The target is a CHCH domain-containing protein from Heterotrichida.

Target sequence: MSWNFFDSWKSKRSSEKPIKCNEKEMADQESKCKKIYSVWQECVDNCGFNDPVCREKHLDKYYKCVTIQNRMKTYLLDQDLHK

Starting antibody Fv, numbered sequentially along each chain: VH: QVQLQESGPGLVKPSETLSLTCSVSGASVSSGSWIWIRQPAGKGLEWIGRFLKNGSIYYNPSLRSRVTMSVDTSKNQFSLKLTSVTAADTAVYYCARRDFDYGTGKRKMYWGQGTLVTVSS VL: DIQMTQSPATLSASVGDRVSITCRASQSILSNLAWYQQKPGKAPKLLIYKASTLASGVPSRFSGSGSGSEFTLTISSLQPDDFAIYYCQQGYSQPFTFGQGTKVEIK

The two are predicted to dock like this:
């Protein structure tokens, strides 16, 4: 899918400030977001993709997690550019 | 190995209650998500409802007023009751367990062999 | 409820044939579709979920495609073990409704 919730959300991340981090902290955040994604996937597998509780409770947590992840990525990319 | 086996009366009179039990071995009944599905002779499959390990239940609206699902952890059993039965409720009834693998995101399904329930005078 | 319609109702084919079964949903279900195989006297067996993900232990000759409201199950080279009834089921909204089935039989 070229256009979906995650693509729309990614296009908005450019307005947010970088978050200072190292590579270990970045890896920890990615692992955390993968775990949250899996919880959302189980919810929709059990209750249906269109289930509003799955969307509001679990997808929102994933959205917030990936927002932090992308701000960390921006910081690390900025550090590479000024080497 | 997870194994499921349905048991029940086979024959039920009209207006009475159909009661089925799914006996579970190889896993705890409390650790899985559960489904009942039925299939009238020579016809398609009908999803009856699901029971999640957190106690959440959803019944097919077409059956909601007559159906109840429950779990007995001490006997490791998952059960179905359908009240006020008619000939239209004659079908093979299947219980199923659905597991979700958090690591891979993959769905696994386990099925019983099915049990025929006939509604007849 | 979301209605699921399969075609054809019956498909006659020979061993080695490439066969395809179509499933249509009454509204978009994105990719939330599963395919099941059922042989006489047996419980259904999950083949594919999320439209194209092959279930564990299912031969690679089975594949699924489609999104939105139209989906296809394909068997690339039909084997004797594949003569059965096939059902689609949507996982978008409860109740999770099934298609009416497609019987694949020996020509």
């Amino acid at each position: 899918m070229s256009w979906n919730f995650f693509d729309s959300w990614k296009s908005k991340r450019s307005s947010e400030k970088p978050i200072k981090c190292n590579e270990k902290e970045m890896a920890d955040q990615e692992s955390k977001c993968k775990k949250i994604y899996s919880v959302w996937q189980e919810c929709v597998d059990n209750c249906g993709f269109n289930d509003p509780v799955c969307r509001e409770k679990h997808l929102d947590k994933y959205y917030k997690c990936v927002t932090i992840q992308n701000r960390m990525k921006t910081y690390l990319l900025d550090q590479d550019l000024h080497k | 190995q997870v194994q499921l086996q349905e048991s029940g009366p086979g024959l039920v009179k009209p207006s009475e209650t159909l009661s089925l039990t799914c006996s579970v071995s190889g896993a705890s009944v409390s650790s899985g998500s559960w489904i009942w599905i039925r299939q009238p002779a020579g016809k398609g499959l009908e999803w009856i409802g699901r029971f999640l390990k957190n106690g959440s239940i959803y019944y097919n609206p077409s059956l909601r007023s007559r159906v109840t699902m429950s779990v007995d952890t001490s006997k490791n059993q998952f059960s179905l009751k359908l009240t006020s039965v008619t000939a239209a409720d004659t079908a093979v009834y299947y219980c199923a367990r659905r597991d979700f693998d958090y690591g891979t995101g993959k769905r696994k399904m386990y099925w019983g062999q099915g049990t025929l329930v006939t509604v007849s005078s | 409820d979301i209605q699921m319609t399969q075609s054809p109702a019956t498909l006659s084919a020979s061993v080695g044939d490439r066969v395809s079964i179509t499933c249509r949903a009454s509204q978009s279900i994105l990719s939330n579709l599963a395919w099941y195989q059922q042989k006489p006297g047996k419980a259904p067996k999950l083949l594919i979920y999320k439209a194209s993900t092959l279930a564990s232990g299912v031969p690679s000759r089975f594949s699924g495609s489609g999104s939105g409201s139209e989906f296809t199950l394909t068997i690339s080279s039909l084997q004797p073990d594949d003569f059965a009834i096939y059902y689609c089921q949507q996982g978008y909204s409860q109740p999770f409704t099934f298609g009416q089935g497609t019987k694949v039989e020996i020509k």

All structures and binding effects here are computed predictions, not measurements.

## Variant 1: light-chain N32F

Light-chain Asn32, in CDR-L1, rests against target Phe49. The N32F variant is predicted to bind better than the starting design and becomes the parent. Phe32 keeps that contact and also reaches target Val44, although heavy-chain Arg98 loses a hydrogen bond to the backbone of target Asp45. An aromatic ring probably covers these two nonpolar side chains better than a small amide can.

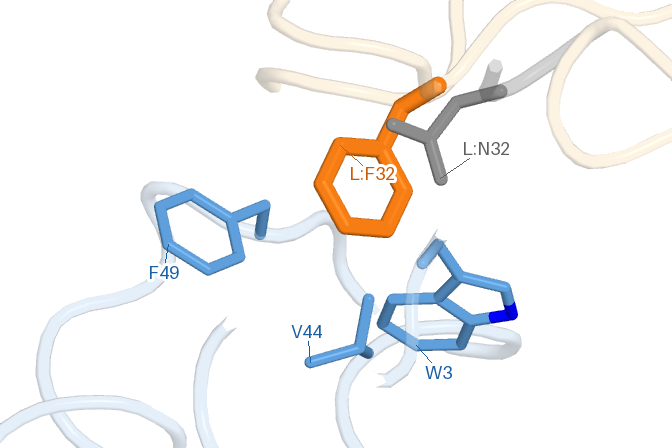
Light-chain N32F with target Trp3, Val44 and Phe49, showing the old side chain in gray, the new one in orange and target residues in blue. Here and below, any dashes link polar atoms that lie close in one sampled model; the discussion ignores those that don't recur across predictions.

## Variant 2: heavy-chain S33N, light-chain S31N and Y92K

Heavy-chain Ser33 grazes target Asn46, and light-chain Ser31 has no steady contact. Light-chain Tyr92, in CDR-L3, lies against target Phe49 and Asn50 and makes backbone hydrogen bonds with both. With these mutations, predicted binding comes out far weaker than the parent's.

Lys92 holds only Phe49, and both new asparagines touch the target lightly. The pose shifts: heavy-chain Arg98 replaces Lys53 as the salt-bridge partner of target Glu42, and heavy-chain Phe100 leaves target Gln41 and Asp45. No one mutation can be blamed.

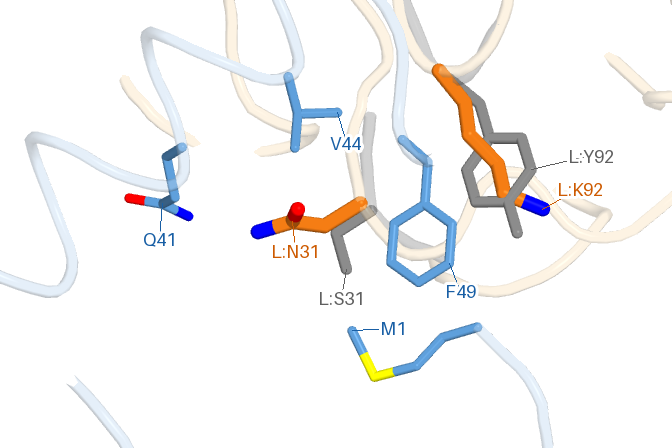
Light-chain Y92K and S31N with target Met1, Gln41, Val44 and Phe49, the old binder laid onto the new pose.

## Variant 3: light-chain Y92K

Here light-chain Tyr92, the partner of target Phe49 and Asn50, is changed alone. The predicted effect on binding is impairment. Lys92 keeps only the backbone hydrogen bond to Phe49, so the likely cost is the lost packing and the lost hold on Asn50.

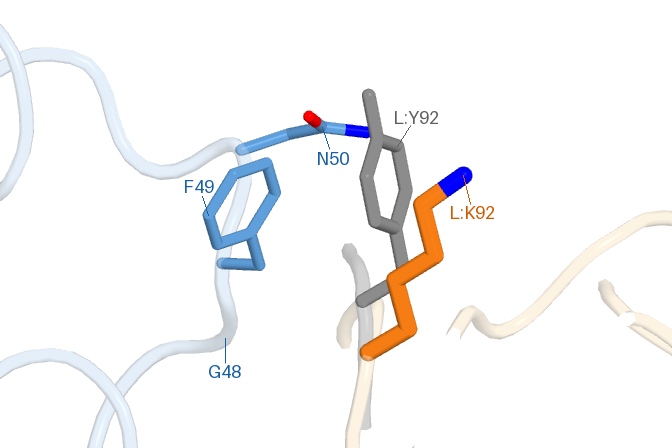
Light-chain Y92K with target Gly48, Phe49 and Asn50.

## Variant 4: light-chain G91P

In the parent, light-chain Gly91 only brushes target Val44, Gly48 and Phe49. Compared with that design, G91P is predicted to be worse. Pro91 makes the same faint contacts, so these do not explain the result. Proline may constrain the CDR-L3 backbone unfavorably.

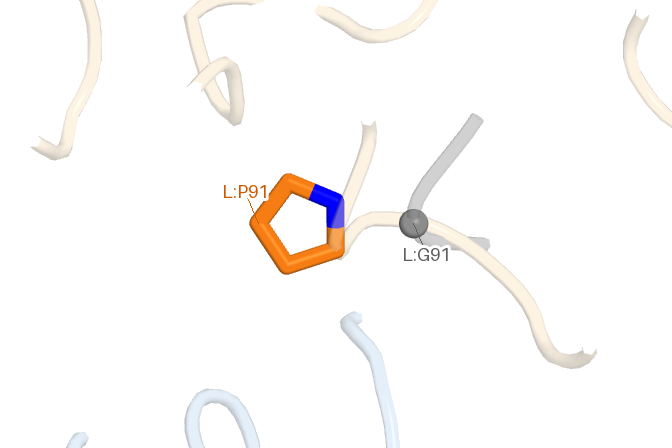
Light-chain G91P, with no target residue close enough to be drawn.

## Variant 5: heavy-chain S33N and Y102I, light-chain L30M

Heavy-chain Ser33 grazes target Asn46. Heavy-chain Tyr102, in CDR-H3, covers target Ser38, Val39 and Glu42 and hydrogen-bonds to Glu42, while light-chain Leu30 touches target Phe49. The mutant is predicted to outbind the parent, and all three mutations carry forward.

Ile102 covers the same stretch of helix, with a backbone hydrogen bond to Ser38 in place of the bond to Glu42. Asn33 and Met30 keep their predecessors' contacts, and light-chain Tyr92 trades its backbone bond with target Asn50 for another hydrogen bond to that residue. Isoleucine may fit the helix well, but the gain belongs to the set.

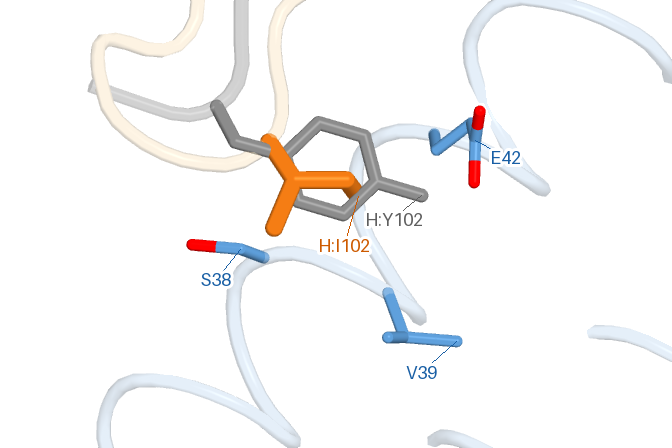
Heavy-chain Y102I with target Ser38, Val39 and Glu42.

## Variant 6: heavy-chain I102A and R107K, light-chain Y92R

Heavy-chain Ile102 covers target Ser38, Val39 and Glu42, heavy-chain Arg107 forms a salt bridge with target Asp45, and light-chain Tyr92 holds target Phe49 and Asn50. Together, the mutations give a predicted affinity that is severely compromised.

Lys107 preserves the salt bridge, but Ala102 keeps only its backbone bond to Ser38, and Arg92 loses Asn50. Alanine is probably too short to cover the helix, though its share of the loss is unknown.

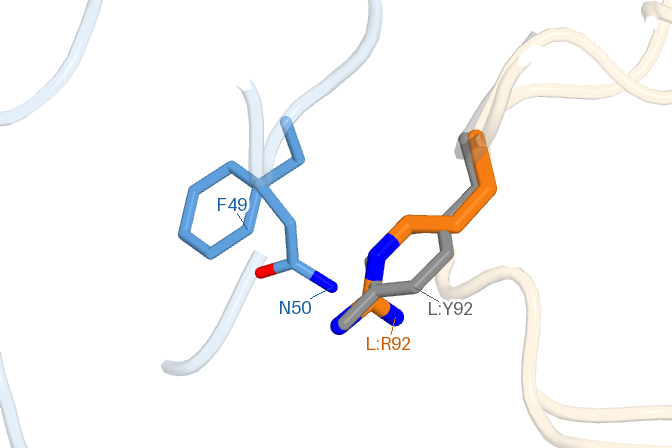
Light-chain Y92R with target Phe49 and Asn50.

## Variant 7: light-chain Y92K

In the current parent, light-chain Tyr92 has packing and a backbone bond with target Phe49, plus a hydrogen bond to target Asn50. The Y92K variant is predicted to perform worse than the parent. Lys92 retains both Phe49 interactions but not Asn50, and heavy-chain Arg107 loses its packing against target Asp45. On its own, lysine again seems an incomplete substitute for tyrosine.

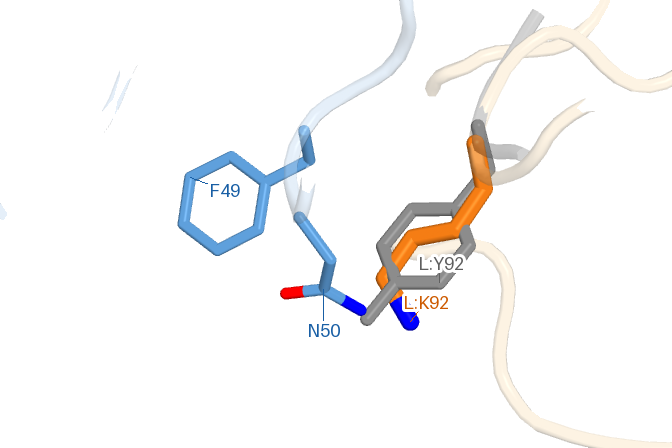
Light-chain Y92K with target Phe49 and Asn50.

## Variant 8: light-chain S31N, G91K and Y92K

Light-chain Ser31 has no steady contact, Gly91 skims target Val44, Gly48 and Phe49, and Tyr92 engages target Phe49 and Asn50. With these mutations, predicted binding comes out stronger, and this becomes the parent.

Lys91 hydrogen-bonds to the backbone of target Asp45, Lys92 holds Phe49, and Asn31 stays clear of the target. Since Y92K alone is unfavorable in the same parent, the other two mutations together more than compensate. Lys91's new bond is the plausible reason, but G91K is not isolated.

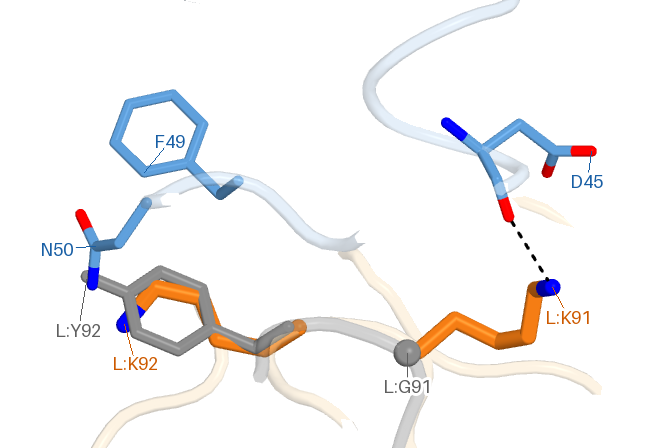
Light-chain Y92K and G91K with target Asp45, Phe49 and Asn50.

## Variant 9: heavy-chain I102L and R107H, light-chain F32L

Heavy-chain Ile102 lies along target Ser38, Val39 and Glu42, heavy-chain Arg107 pairs with target Asp45, and light-chain Phe32 spans target Val44 and Phe49. What follows these mutations is a large predicted impairment.

Leu102 keeps isoleucine's contacts, but His107 touches Asp45 without a salt bridge, and Leu32 misses Val44. Heavy-chain Phe100 also slips off Asp45, and light-chain Lys92 stops packing against Phe49. Histidine's usually neutral ring and leucine's smaller surface at light-chain 32 could both contribute.

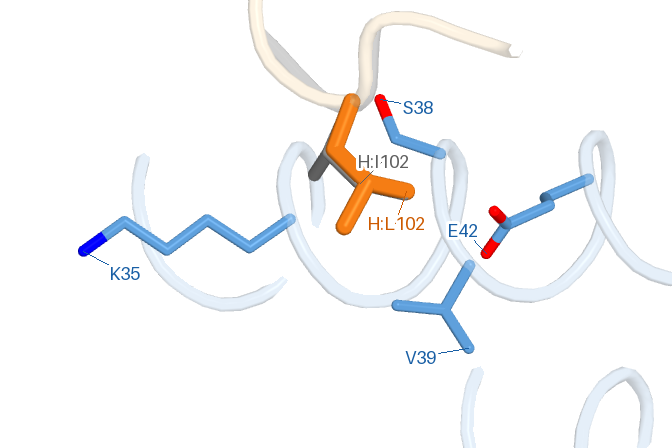
Heavy-chain I102L with target Lys35, Ser38, Val39 and Glu42.

## Variant 10: heavy-chain F100V

Heavy-chain Phe100, in CDR-H3, lies across target Gln41, Glu42 and Asp45. Relative to the parent, F100V is predicted to be far worse. Val100 only just reaches Glu42, and nearby Ile102 loses target Val39 and Glu42. The large ring apparently both covers the helix and helps seat the rest of the loop.

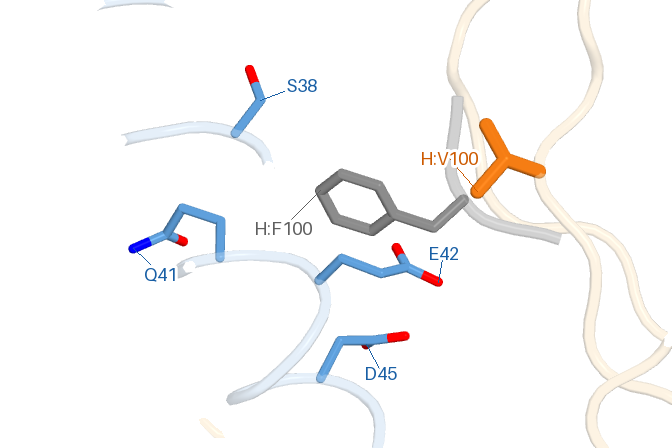
Heavy-chain F100V with target Ser38, Gln41, Glu42 and Asp45.

## Variant 11: heavy-chain S56N, light-chain K92Q and F96W

Heavy-chain Ser56 makes no steady contact, light-chain Lys92 holds target Phe49, and light-chain Phe96 sits against target Asn46, Cys47 and Gly48. The mutant is predicted to fall far short of the parent. It cannot be placed reliably on the target, so there are no new contacts to read. Tryptophan might crowd the end of the helix, but that is a guess.

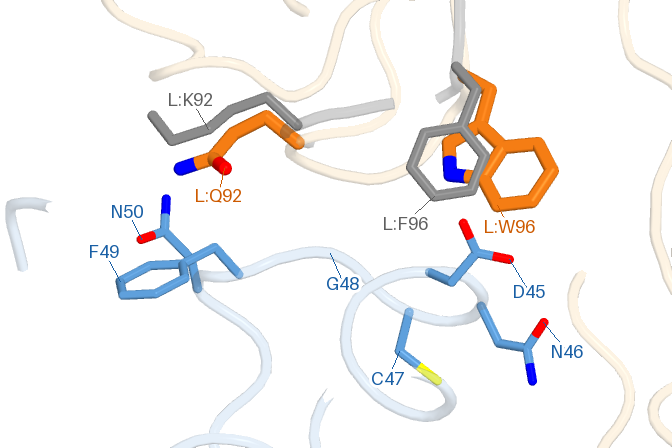
Light-chain F96W and K92Q with target residues Asp45 through Asn50.

## Variant 12: light-chain F32Y

Light-chain Phe32 contacts target Val44 and Phe49. Introduced into the parent, F32Y leaves predicted affinity about the same, and Phe32 stays. Tyr32 keeps both contacts, suggesting that the ring matters and a hydroxyl is tolerated. Elsewhere, light-chain Lys50 gains a hydrogen bond to target Gln41, while heavy-chain Lys53 loses its salt bridge with target Glu42.

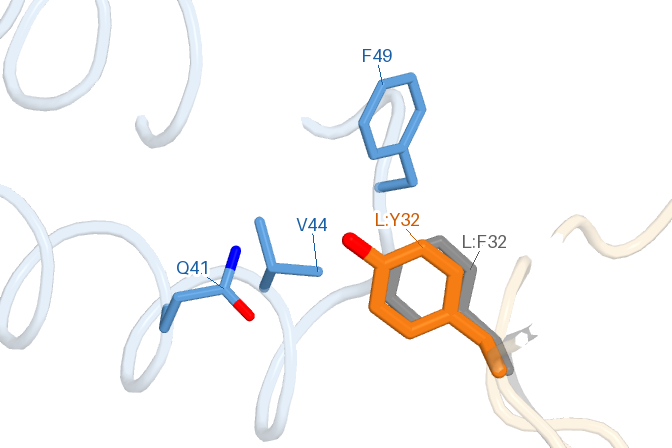
Light-chain F32Y with target Gln41, Val44 and Phe49.

## Variant 13: heavy-chain N33M, light-chain M30F and K92M

Heavy-chain Asn33 grazes target Asn46, while light-chain Met30 and Lys92 both touch target Phe49. This variant is predicted to perform worse than the parent.

Yet Met33 settles against Asn46, Phe30 adds target Met1, Ser2 and Trp3, and Met92 adds a backbone bond to target Asn50. The contacts do not explain the loss, and a broader interface need not be a better one.

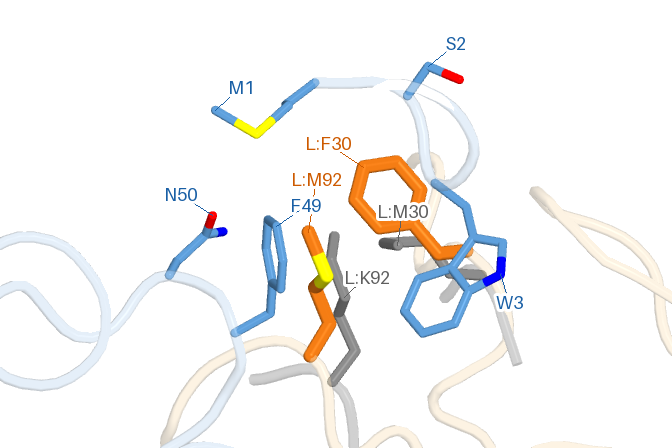
Light-chain K92M and M30F with target Met1, Ser2, Trp3, Phe49 and Asn50.

## Variant 14: heavy-chain R50I, R98N and I102H

Heavy-chain Arg50 brushes target Asn46 and Cys47, Arg98 forms a salt bridge with target Asp45, and Ile102 covers target Ser38, Val39 and Glu42. With these mutations, predicted binding comes out weaker than the parent's.

Ile50 contacts Asn46, Asn98 hydrogen-bonds to Asp45 and Asn46, and His102 keeps the helix contacts while bonding to Ser38 and Glu42. The salt bridge is gone, however, as is light-chain Gln94's packing against Cys47. Neutral hydrogen bonds may not repay the removal of two arginines near this acidic surface.

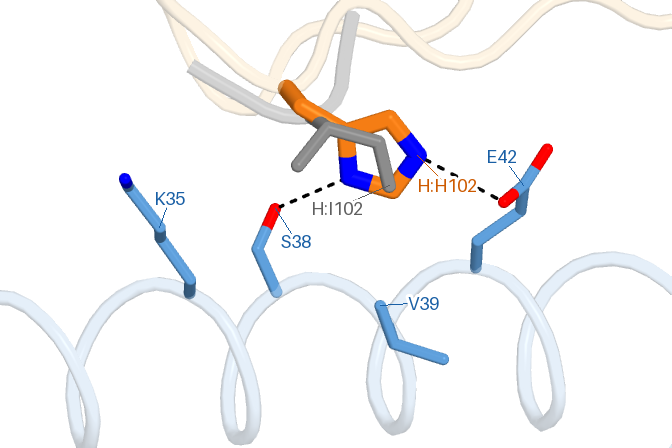
Heavy-chain I102H with target Lys35, Ser38, Val39 and Glu42.

## Variant 15: heavy-chain N33V, light-chain K91I and Q94E

Heavy-chain Asn33 skims target Asn46. Light-chain Lys91 hydrogen-bonds to the backbone of target Asp45, and light-chain Gln94 does the same with target Cys47 while resting against it. The predicted consequence is a severe impairment, with no trustworthy binding pose. Neither isoleucine nor charged glutamate has a side chain that can donate a hydrogen bond, so losing these backbone anchors is one possible cause.

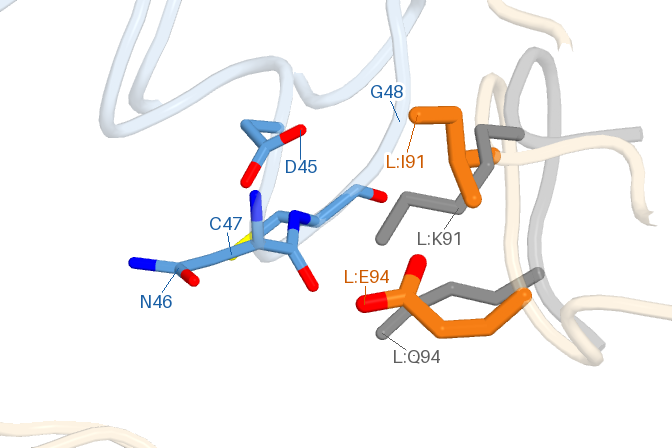
Light-chain Q94E and K91I with target Asp45, Asn46, Cys47 and Gly48, the variant laid onto the parent's pose.

## Variant 16: heavy-chain M109D, light-chain K92M and Q94A

Heavy-chain Met109 has no steady target contact, light-chain Lys92 holds target Phe49, and light-chain Gln94 grips target Cys47. Set against the parent, the variant is predicted to be far worse.

Met92 engages both Phe49 and target Asn50, but Ala94 loses the hydrogen bond and hardly reaches Cys47. That loss is a likely contributor. Asp109 stays off the target, though its charge could disturb the base of CDR-H3.

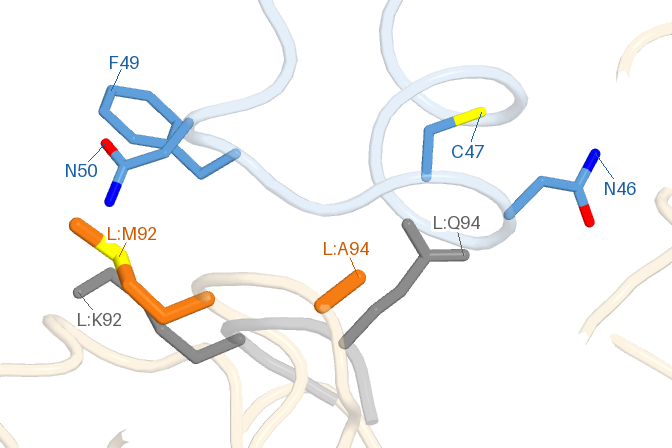
Light-chain K92M and Q94A with target Asn46, Cys47, Phe49 and Asn50.

## Variant 17: heavy-chain R50W and L52R, light-chain K92F

In CDR-H2, heavy-chain Arg50 brushes target Asn46 and Cys47, and Leu52 leans on Asn46. Light-chain Lys92 holds target Phe49. The mutant is predicted to underperform the parent by a wide margin.

Trp50 now meets Asn46, Arg52 touches Cys47 instead, and Phe92 keeps lysine's contacts. These changes hardly explain so large a drop, though bulkier CDR-H2 side chains may fit poorly here.

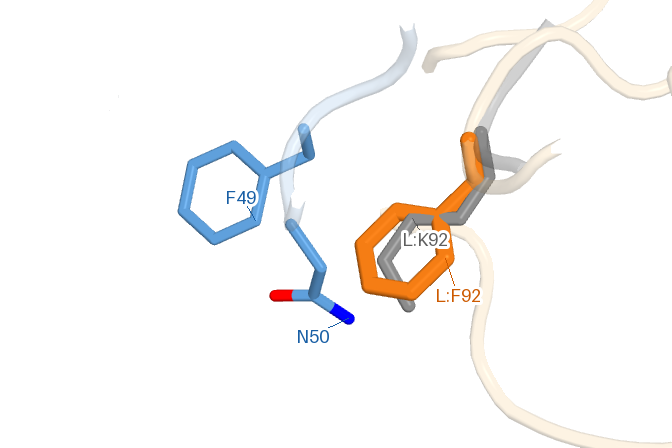
Light-chain K92F with target Phe49 and Asn50.

## Variant 18: heavy-chain N33Y, R50Y and L52T

Heavy-chain Asn33, Arg50 and Leu52 all border target Asn46, with Leu52 making the firmest contact. Together, these mutations leave predicted affinity badly compromised, and the complex cannot be modelled with confidence. Two tyrosines may overfill the space around Asn46, but the individual effects cannot be separated.

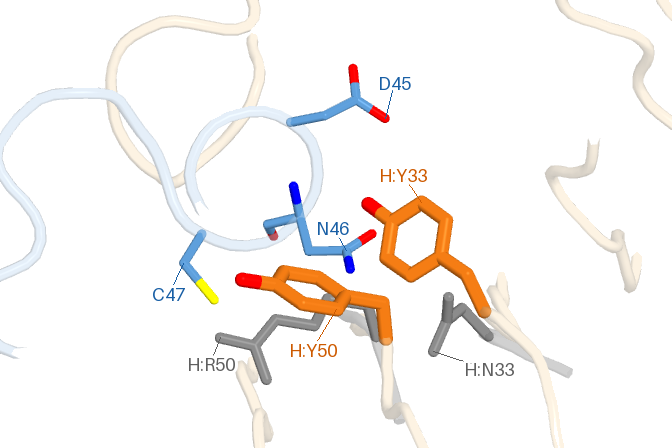
Heavy-chain R50Y and N33Y with target Asp45, Asn46 and Cys47, the variant laid onto the parent's pose.

## The final design

The best design overall is variant 8, carrying heavy-chain S33N and Y102I and light-chain L30M, S31N, N32F, G91K and Y92K. It is predicted to bind far better than the starting design, with a confidently modelled interface.

Final sequence: VH: QVQLQESGPGLVKPSETLSLTCSVSGASVSSGNWIWIRQPAGKGLEWIGRFLKNGSIYYNPSLRSRVTMSVDTSKNQFSLKLTSVTAADTAVYYCARRDFDIGTGKRKMYWGQGTLVTVSS VL: DIQMTQSPATLSASVGDRVSITCRASQSIMNFLAWYQQKPGKAPKLLIYKASTLASGVPSRFSGSGSGSEFTLTISSLQPDDFAIYYCQQKKSQPFTFGQGTKVEIK

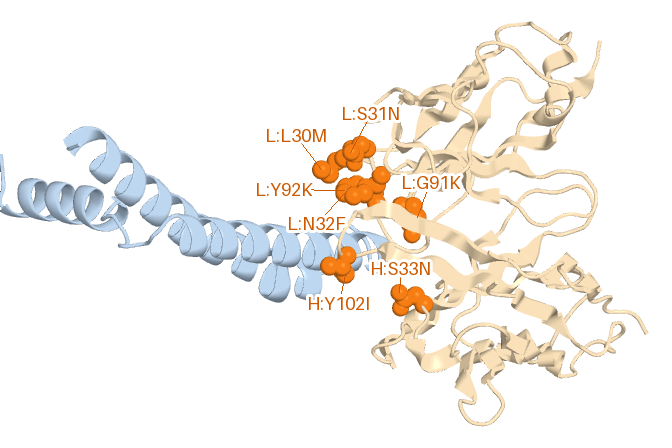
The final complex, with the target pale blue, the binder pale orange and side chains that differ from the start as orange spheres.

## What this target wants

Along the target helix from Ser38 to Asp45, the predictions favor a large side chain at heavy-chain 100, where phenylalanine far outdoes valine, and enough bulk at heavy-chain 102, such as isoleucine, to cover Val39. The acidic residues appear to suit positive partners: heavy-chain Lys53 for target Glu42, and heavy-chain Arg98 and Arg107 for target Asp45.

At target Val44 and Phe49, they favor an aromatic ring at light-chain 32, either phenylalanine or tyrosine, with light-chain Met30 alongside. The best design also reaches the target backbone at Asp45 and Cys47 through hydrogen-bond donors, light-chain Lys91 and Gln94, and flanks target Asn46 with heavy-chain Leu52 and light-chain Phe96. Light-chain 92 supplies a backbone bond to Phe49, but lysine there comes out ahead only together with Asn31 and Lys91.

The predictions argue against shrinking heavy-chain Phe100, putting proline at light-chain 91, or replacing light-chain Tyr92 with lysine alone. More tentatively, since these changes come only in combinations, they disfavor removing the Asp45 salt bridges, replacing light-chain Gln94, and adding bulk around target Asn46.